Researcher: The site on this Pseudomonas DUF1828 domain-containing protein sets exposed hydrophobic side chains among polar and charged groups. A binder has to cover the former while compensating the latter for any water it displaces. We begin with a 65-residue helical minibinder.

Target sequence: MNCTHITEAFGLACTHINSGLVYLESPISLSFDGTLIGAYVQDIGQGRVRITDNADTLFHAMTMGVSPNANKAAKLAAIAADCHIALSESGELHASCAEKDVPYYMARFIEAASQISQACDAWRPAPISKFEKIVSKALRAGFPKRVKRDYEVQGASGHNLKFQFALDVESGNPQIIQTVSAQDDKPHWLSVYSTLGKMVDLKNAAPQARRLVILESANPQDVGKAASALAESASVLVFKTASQLIEDIRSLAA

Starting binder: MDEFTDEEIEEIAEEVYEALVNGELDMFELFEHLEDEYGVDDTDLSKSQKRIIREAVQEAFKYLN

In silico complex, binder last:
């Protein structure tokens, strides 16, 4: 074993693209999908280069369901800046440097991309339930091009309330929709109480807002208790079939 | 009708490319834009469909850079 053999094993893979452009790939991966971190190194004249990922780090984060708001975007830019790497308004991680400084800036780029991927991974939304997916498909079939997912509205407390669906958001008074799944033939009571809190907060902020909770079918006595708990804050429907749900929602709008 | 065809995604990707190149869209807005304009979200896209959109994004940034 010698240093040369070990050094070659840790080296960046370099792909020649054209006379002024190479791609460097590291053995270090993004935390959320295992994609190897890499960047283009582009000759920009005068012995200088531009290192850029063409926004690939942020693209991969967003395919995992991360959509940074302005505060989170600023945090990502600060992470990059701490590594001497810029995060542009377009979402690009980049730096410019003299060609002799590429080893330094490439190392800092890898550090920035890795830390950004870790921050984004911590922000990943929870997977949606089977019931939420069933309702999503039913709503899209019955109301094509009228369904928005993950709808946000400001509550009475100033908190940003997030709901699973909204119908006709451009109308000025959308139908806001939340689902509550069942577990072991009973409503998931943590979800019932969480939904109640959001619907009450929304009711206090905008009493005219159209609020709907869709309960997954379960034991009738327990579903009845869940419906009663929610009834002062929202309309409540128990899911039976996709067709019945769509008819019931249309009746609410009448 | 439940899922997007690859051809539909290719058309969307071309519009994404043009929007990025013209400065009408940035990466922080991309997936919200896909949902708002086309009704696309990440649970509706196959791996190959995500790759089609990724390639359009990569081409837009290559053009801008």
């Amino acid at each position: 074993m010698n240093c040369t053999h070990i050094t070659e094993a840790f080296g960046l893979a370099c792909t020649h693209i054209n006379s002024g452009l190479v791609y460097l790939e590291s053995p270090i991966s993004l935390s959320f999908d295992g994609t190897l971190i890499g960047a283009y190194v582009q000759d920009i004249g005068q012995g200088r280069v531009r290192i850029t990922d063409n926004a690939d780090t942020l693209f991969h984060a967003m395919t995992m369901g991360v959509s940074p708001n302005a505060n989170k975007a600023a945090k990502l830019a600060a992470i990059a800046a701490d590594c001497h790497i810029a995060l542009s308004e377009s979402g690009e991680l980049h730096a410019s440097c003299a060609e002799k400084d590429v080893p330094y800036y490439m190392a800092r780029f890898i550090e920035a991309a890795s830390q950004i991927s870790q921050a984004c991974d911590a922000w990943r939304p929870a997977p949606i339930s089977k019931f939420e997916k069933i309702v999503s498909k039913a709503l899209r079939a019955g109301f094509p091009k009228r369904v928005k997912r993950d709808y946000e509205v400001q509550g009475a407390s100033g908190h940003n309330l997030k709901f699973q669906f909204a119908l006709d958001v451009e109308s000025g008074n959308p139908q806001i929709i939340q689902t509550v799944s069942a577990q072991d033939d009973k409503p998931h009571w943590l979800s019932v109480y969480s939904t109640l809190g959001k619907m009450v907060d929304l009711k206090n902020a905008a009493p005219q807002a159209r609020r709907l909770v869709i309960l997954e079918s379960a034991n009738p006595q327990d579903v009845g208790k869940a419906a009663s708990a929610l009834a002062e804050s929202a309309s409540v429907l128990v899911f039976k079939t996709a067709s019945q749900l769509i008819e019931d929602i249309r009746s609410l709008a009448a | 009708m439940d899922e997007f065809t690859d051809e539909e995604i290719e058309e969307i990707a071309e519009e994404v490319y043009e929007a990025l190149v013209n400065g009408e869209l940035d990466m922080f807005e991309l997936f919200e834009h896909l949902e708002d304009e086309y009704g696309v979200d990440d649970t509706d896209l196959s791996k190959s469909q995500k790759r089609i959109i990724r390639e359009a994004v990569q081409e837009a940034f290559k053009y801008l850079n």

Modeller: Every structure and outcome here comes from prediction, and none has been measured. Each candidate is compared with the parent sequence, the best design up to that point, and only an advantageous substitution is carried forward.

Researcher: What does Q58→V do in the binder's third helix?

Modeller: It is predicted to be damaging. Binder Q58 hydrogen-bonds to the backbone of target N54, which a valine side chain cannot do. That loss is a plausible cause, though the candidate has no reliable placement on the target.

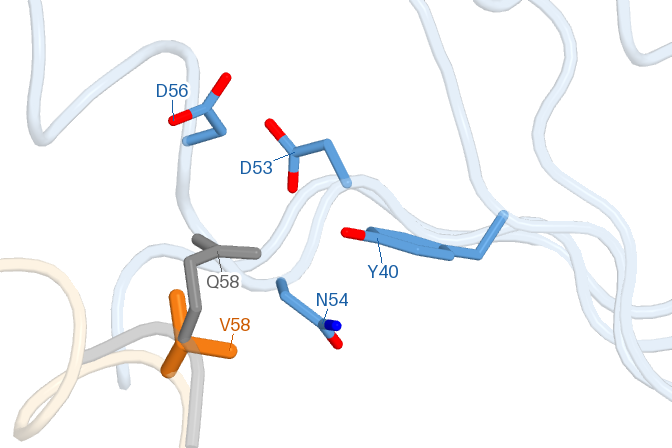
Q58→V is shown near target Y40, N54 and D56, with the old side chain gray, the new one orange and target residues blue. In every panel, a dashed line is a polar contact in that particular model; a bond that most other predictions lack is treated as absent in the text.

Researcher: And F31→V, in the second helix?

Modeller: This too is predicted to be damaging. Binder F31 lies against a largely hydrophobic helical patch formed by target F59, M62 and T63. Valine favors helices less, which may matter, but its modelled contacts are too uncertain to interpret.

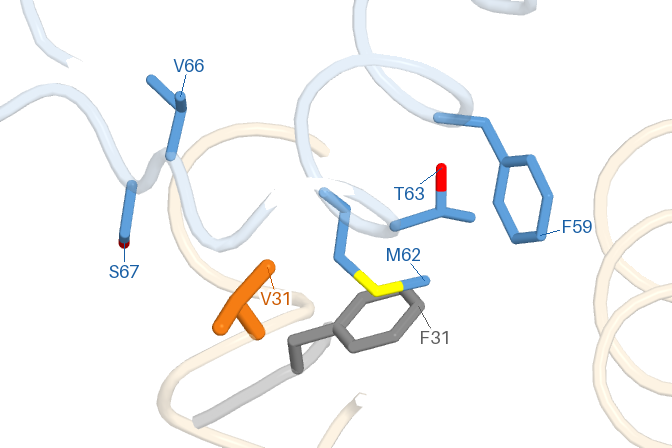
F31→V is shown beside target F59, M62 and T63.

Researcher: What about its neighbor, E32→L?

Modeller: The substitution is predicted to be tolerated, without a gain. The glutamate only grazes target K148, and the leucine only grazes target S67, so neither seems to contribute much. Binder M27 loses contact with target L58 at no evident cost.

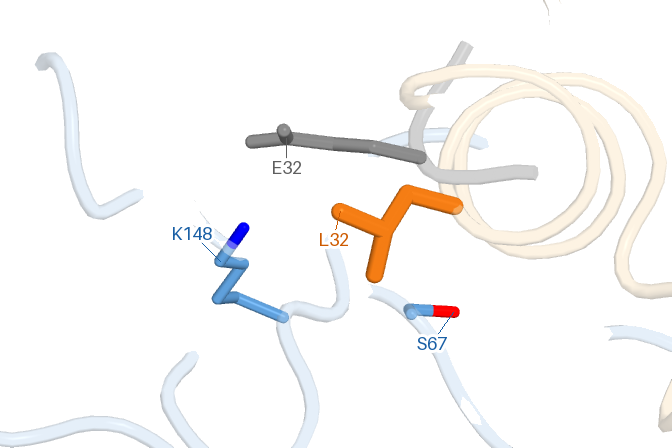
E32→L appears with target S67 and K148.

Researcher: How does T43→D fare in the loop after that helix?

Modeller: It comes out neutral in the predictions. Binder T43 has no consistent partner, whereas aspartate forms a salt bridge with target K133. Exposed ion pairs often barely repay the cost of shedding water, which could be the case here.

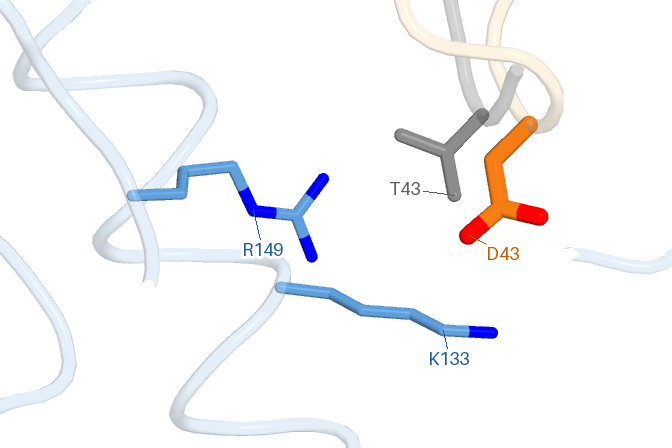
T43→D is drawn with target K133 and R149.

Researcher: Back in the third helix, what does Q58→M give?

Modeller: Methionine is predicted to be damaging, and the binder's position becomes uncertain. It has roughly glutamine's reach but lacks the amide that bonds to the backbone of target N54. Together with valine, this suggests that the position needs hydrogen bonding.

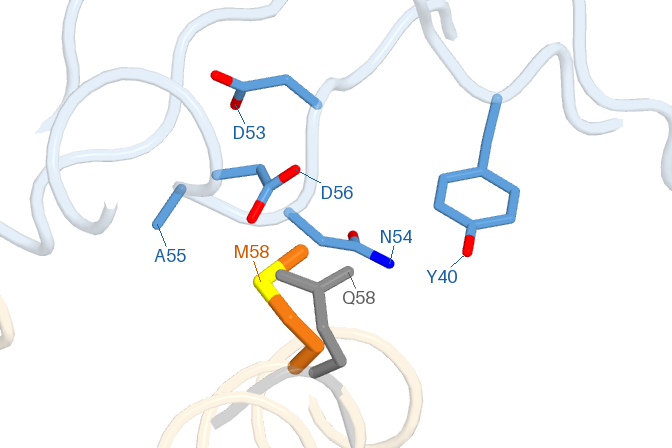
Q58→M is overlaid on the parent's pose near target D53, N54 and D56.

Researcher: What happens with G39→Q in the binder's loop?

Modeller: It is predicted to be tolerated, with some doubt, because no dependable bound arrangement emerges. The glycine only brushes target R140, and I cannot say what glutamine would touch.

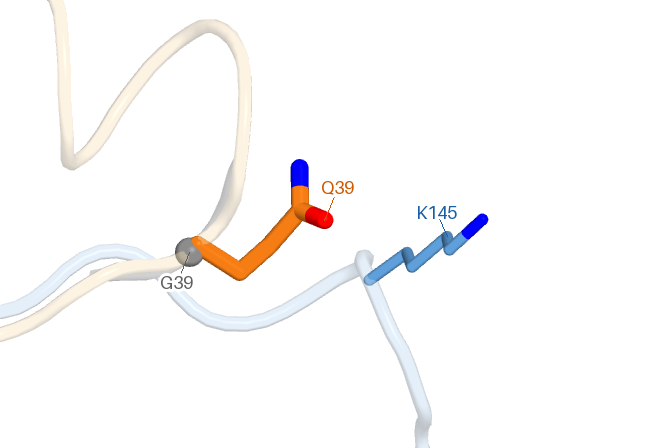
G39→Q is superimposed on the parent's pose near target K145.

Researcher: And M27→I, at the start of the second helix?

Modeller: Isoleucine is predicted to be tolerated. Binder M27 nestles against target A55, L58 and F59, with a backbone-to-backbone hydrogen bond to target S90. Isoleucine lacks that bond but keeps target A55 and F59 and adds G91, while binder F28 trades target E89 for M62. Another hydrophobic shape apparently serves about as well.

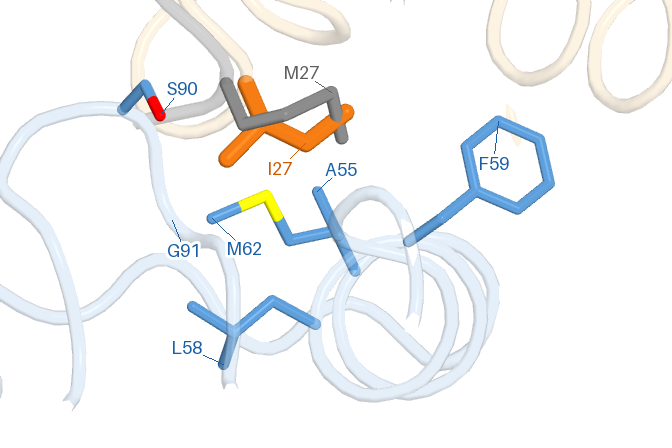
M27→I sits among target A55, L58, F59, S90 and G91.

Researcher: How about F61→D in the third helix?

Modeller: The prediction is that it is damaging. The binder's ring rests across target N54, A55, S90 and E92. Aspartate yields no trustworthy pose, but it would presumably cover less surface and bring a negative charge near target E92.

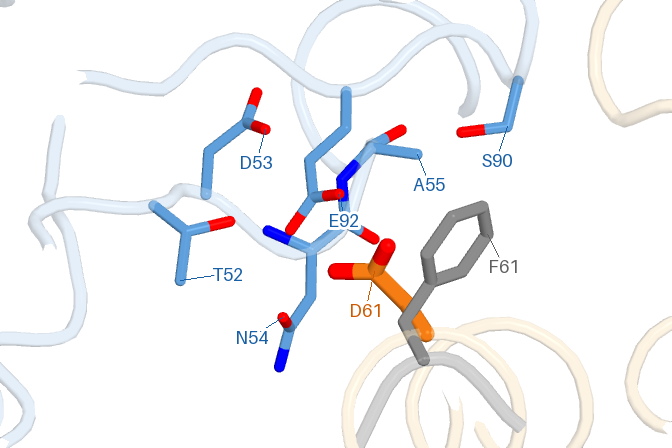
F61→D is laid onto the parent's pose beside target N54, A55, S90 and E92.

Researcher: One residue along, what does K62→Q do?

Modeller: It is predicted to be advantageous, and this candidate becomes the parent sequence. The lysine leans on target Y40. Glutamine instead touches target L21 and hydrogen-bonds to target Q42 and N54, while binder Q58 gains a hydrogen bond to target Y40. A neutral side chain of this reach seems to suit this partly polar surface.

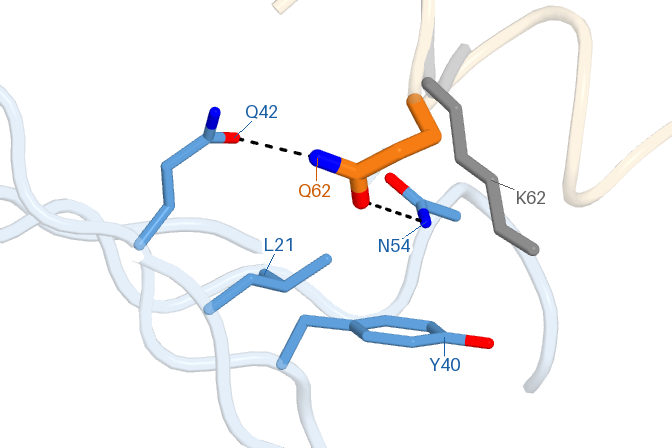
K62→Q is shown with target L21, Y40, Q42 and N54.

Researcher: On that background, what comes of M27→E?

Modeller: It is predicted to be severely damaging. In the parent sequence, binder M27 contacts target A55, L58, F59 and M62. The candidate cannot be placed with confidence, but burying a charge among those residues should be costly, which fits the tolerance for isoleucine.

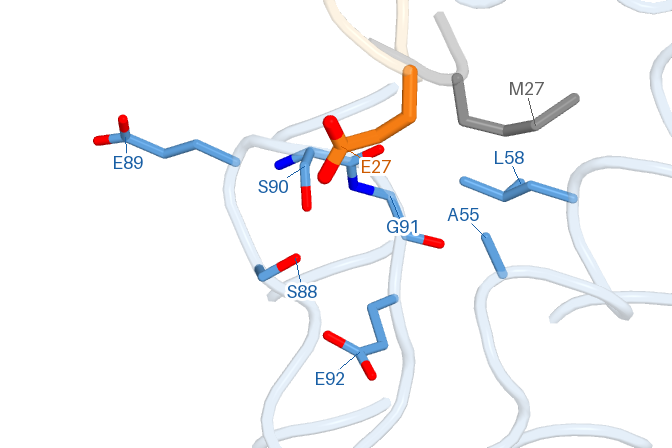
M27→E is overlaid on the parent's pose near target A55, L58 and S90.

Researcher: And I53→V in the third helix?

Modeller: This candidate is predicted to be neutral. Both side chains touch target F59, so the extra carbon seems dispensable. Binder D44 loses a salt bridge to target K137, and binder Q58 its bond to target Y40, without an evident penalty.

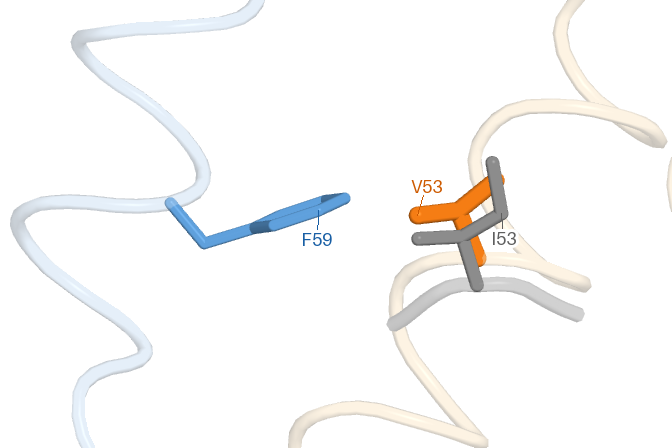
I53→V is drawn against target F59.

Researcher: What does F31→A do in the second helix?

Modeller: Alanine is predicted to be advantageous and joins the parent sequence. Of the ring's contacts with target F59, M62 and T63, it keeps only M62. Binder L30 and D42 now reach that methionine, while binder M27 leaves it and binder D41 loses its salt bridge to target R149. Since valine is damaging in the predictions, shrinking alone is no explanation. Alanine may both favor the helix and let its neighbors settle closer.

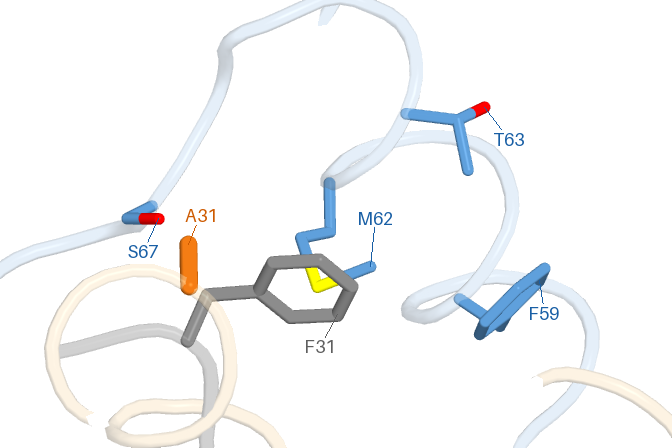
F31→A appears beside target F59, M62 and T63.

Researcher: At the same position, how does A31→N compare?

Modeller: It is predicted to be damaging, so alanine stays. Asparagine keeps the contact with target M62 and adds hydrogen bonds to target S67 and the backbone of target M62 and V66. Binder Q62 also regains contact with target L21. These gains do not explain the result, though asparagine's low helix propensity or the cost of dehydrating it might.

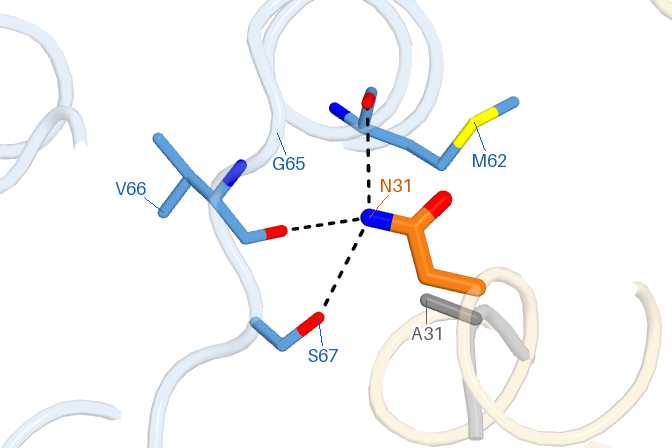
A31→N is shown with target M62, V66 and S67.

Researcher: What about Q62→V in the third helix?

Modeller: A strongly damaging effect is predicted, with no well-defined complex. Binder Q62 hydrogen-bonds to target Q42 and N54. Valine is short and branches close to the backbone, so it may fail to reach that surface and also unsettle the helix.

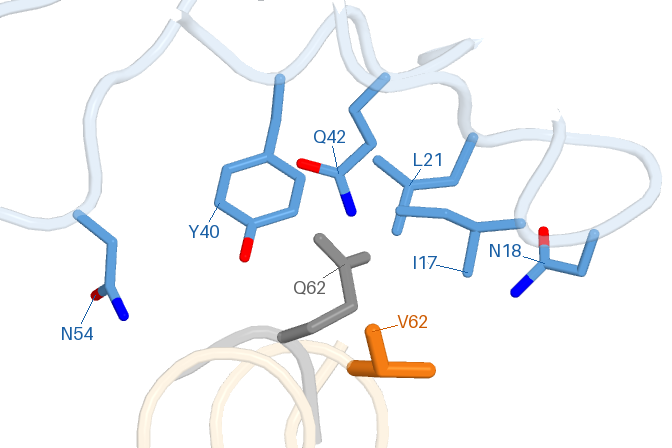
Q62→V is drawn near target L21, Y40, Q42 and N54.

Researcher: And E37→L, late in the second helix?

Modeller: That is predicted to be highly damaging. Binder E37 forms a salt bridge with target K145, which leucine cannot replace. Losing the charge may contribute, but without a credible pose, the contacts do not account for so large an effect.

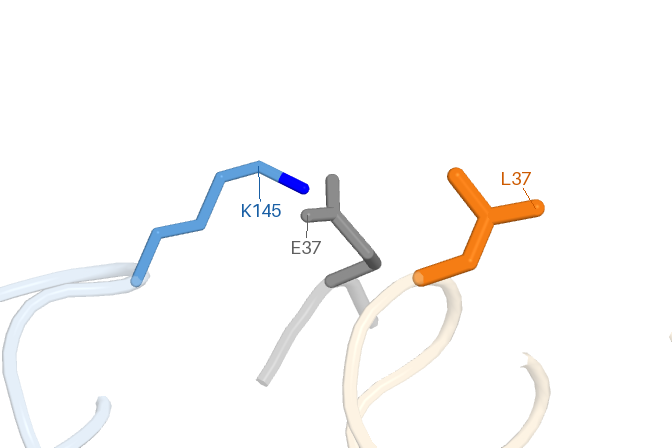
E37→L appears alongside target K145.

Researcher: How does D42→L fare in the binder's loop?

Modeller: It is predicted to be strongly advantageous and is carried forward. Aspartate touches only target M62, whereas leucine spreads over target F59, M62 and T63, the patch that binder F31 covers in the starting design. Replacing a charge with hydrocarbon there probably explains the gain. Elsewhere, binder Q62 picks up target L21, binder M27 loses target L58, and binder A31 loses target M62.

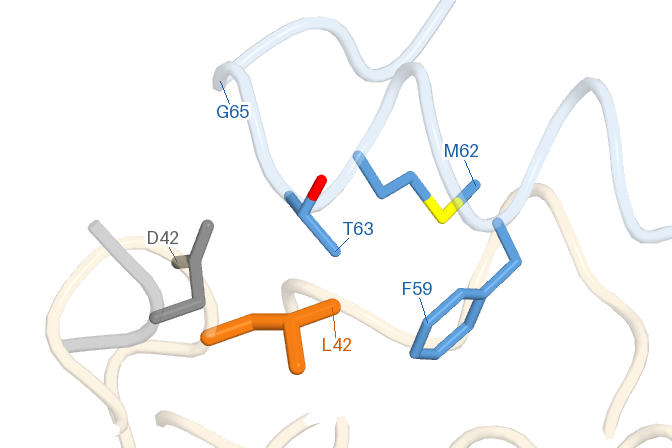
D42→L is shown against target F59, M62 and T63.

Researcher: What happens with L30→Y in the second helix?

Modeller: Tyrosine is predicted to be very damaging. It keeps leucine's contact with target F59 and adds target M62, and binder A31 and T43 gain contacts on the same patch. However, binder M27 leaves target A55 and F59 and lies against target S90, which binder D26 no longer touches. The bulky ring may be prying the neighboring hydrophobic contacts apart.

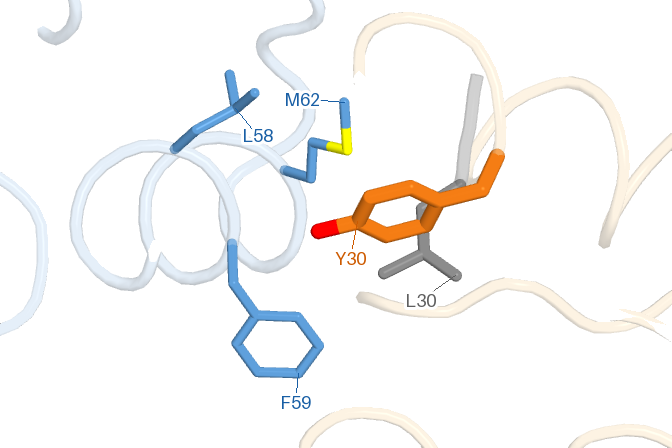
L30→Y sits beside target L58, F59 and M62.

Researcher: And Q62→M in the third helix?

Modeller: It is predicted to be tolerated, so the parent sequence keeps glutamine. Methionine retains target L21 and adds target Y40, but gives up the hydrogen bonds to target Q42 and N54. Binder Q58 also loses its bonds to target Y40 and the backbone of target D53. Packing can apparently stand in for hydrogen bonding here.

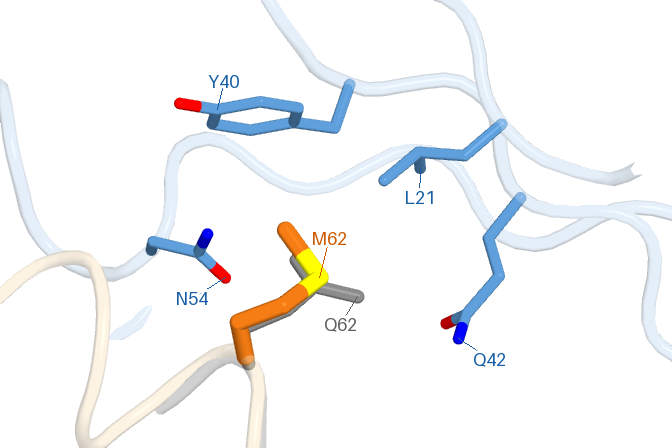
Q62→M is drawn with target L21, Y40, Q42 and N54.

Researcher: Which design ranks highest overall?

Modeller: The one carrying F31→A + D42→L + K62→Q. It ranks far above the starting binder, and its interface is predicted with confidence.

Final binder: MDEFTDEEIEEIAEEVYEALVNGELDMFELAEHLEDEYGVDLTDLSKSQKRIIREAVQEAFQYLN

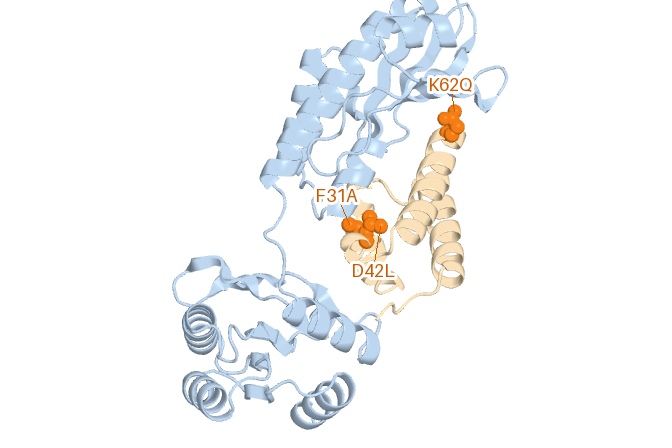
The whole final complex shows the target in pale blue and the binder in pale orange, with the side chains from F31→A + D42→L + K62→Q as orange spheres.

Researcher: So what does this target want from a binder?

Modeller: The predictions favor closely fitted hydrophobic cover over target F59 and its neighbors A55, M62 and T63. Binder M27, L30, L42, I53 and V57 supply it, with isoleucine acceptable at 27 and valine at 53. Alanine is the preferred residue among those compared at binder position 31. Binder F28 and F61 extend the cover with aromatic rings, although F28 is never varied.

Around target Y40, Q42 and N54, the predictions favor a hydrogen-bonding glutamine at binder position 58 and a long, uncharged side chain, glutamine or methionine, at 62. They also favor keeping binder E37, although it has no steady contact in the final model. Binder R54 pairs with target D56, and binder N65 hydrogen-bonds to target R50, N54 and E92, but no candidate tests their importance.

On the binder, the predictions argue against negative charge at 27, 42 or 61, valine at 31, 58 or 62, asparagine at 31, methionine at 58 and tyrosine at 30. An added salt bridge or hydrogen bond does not by itself improve predicted binding, so each side chain is best judged by how it fits both the target surface and its own neighbors.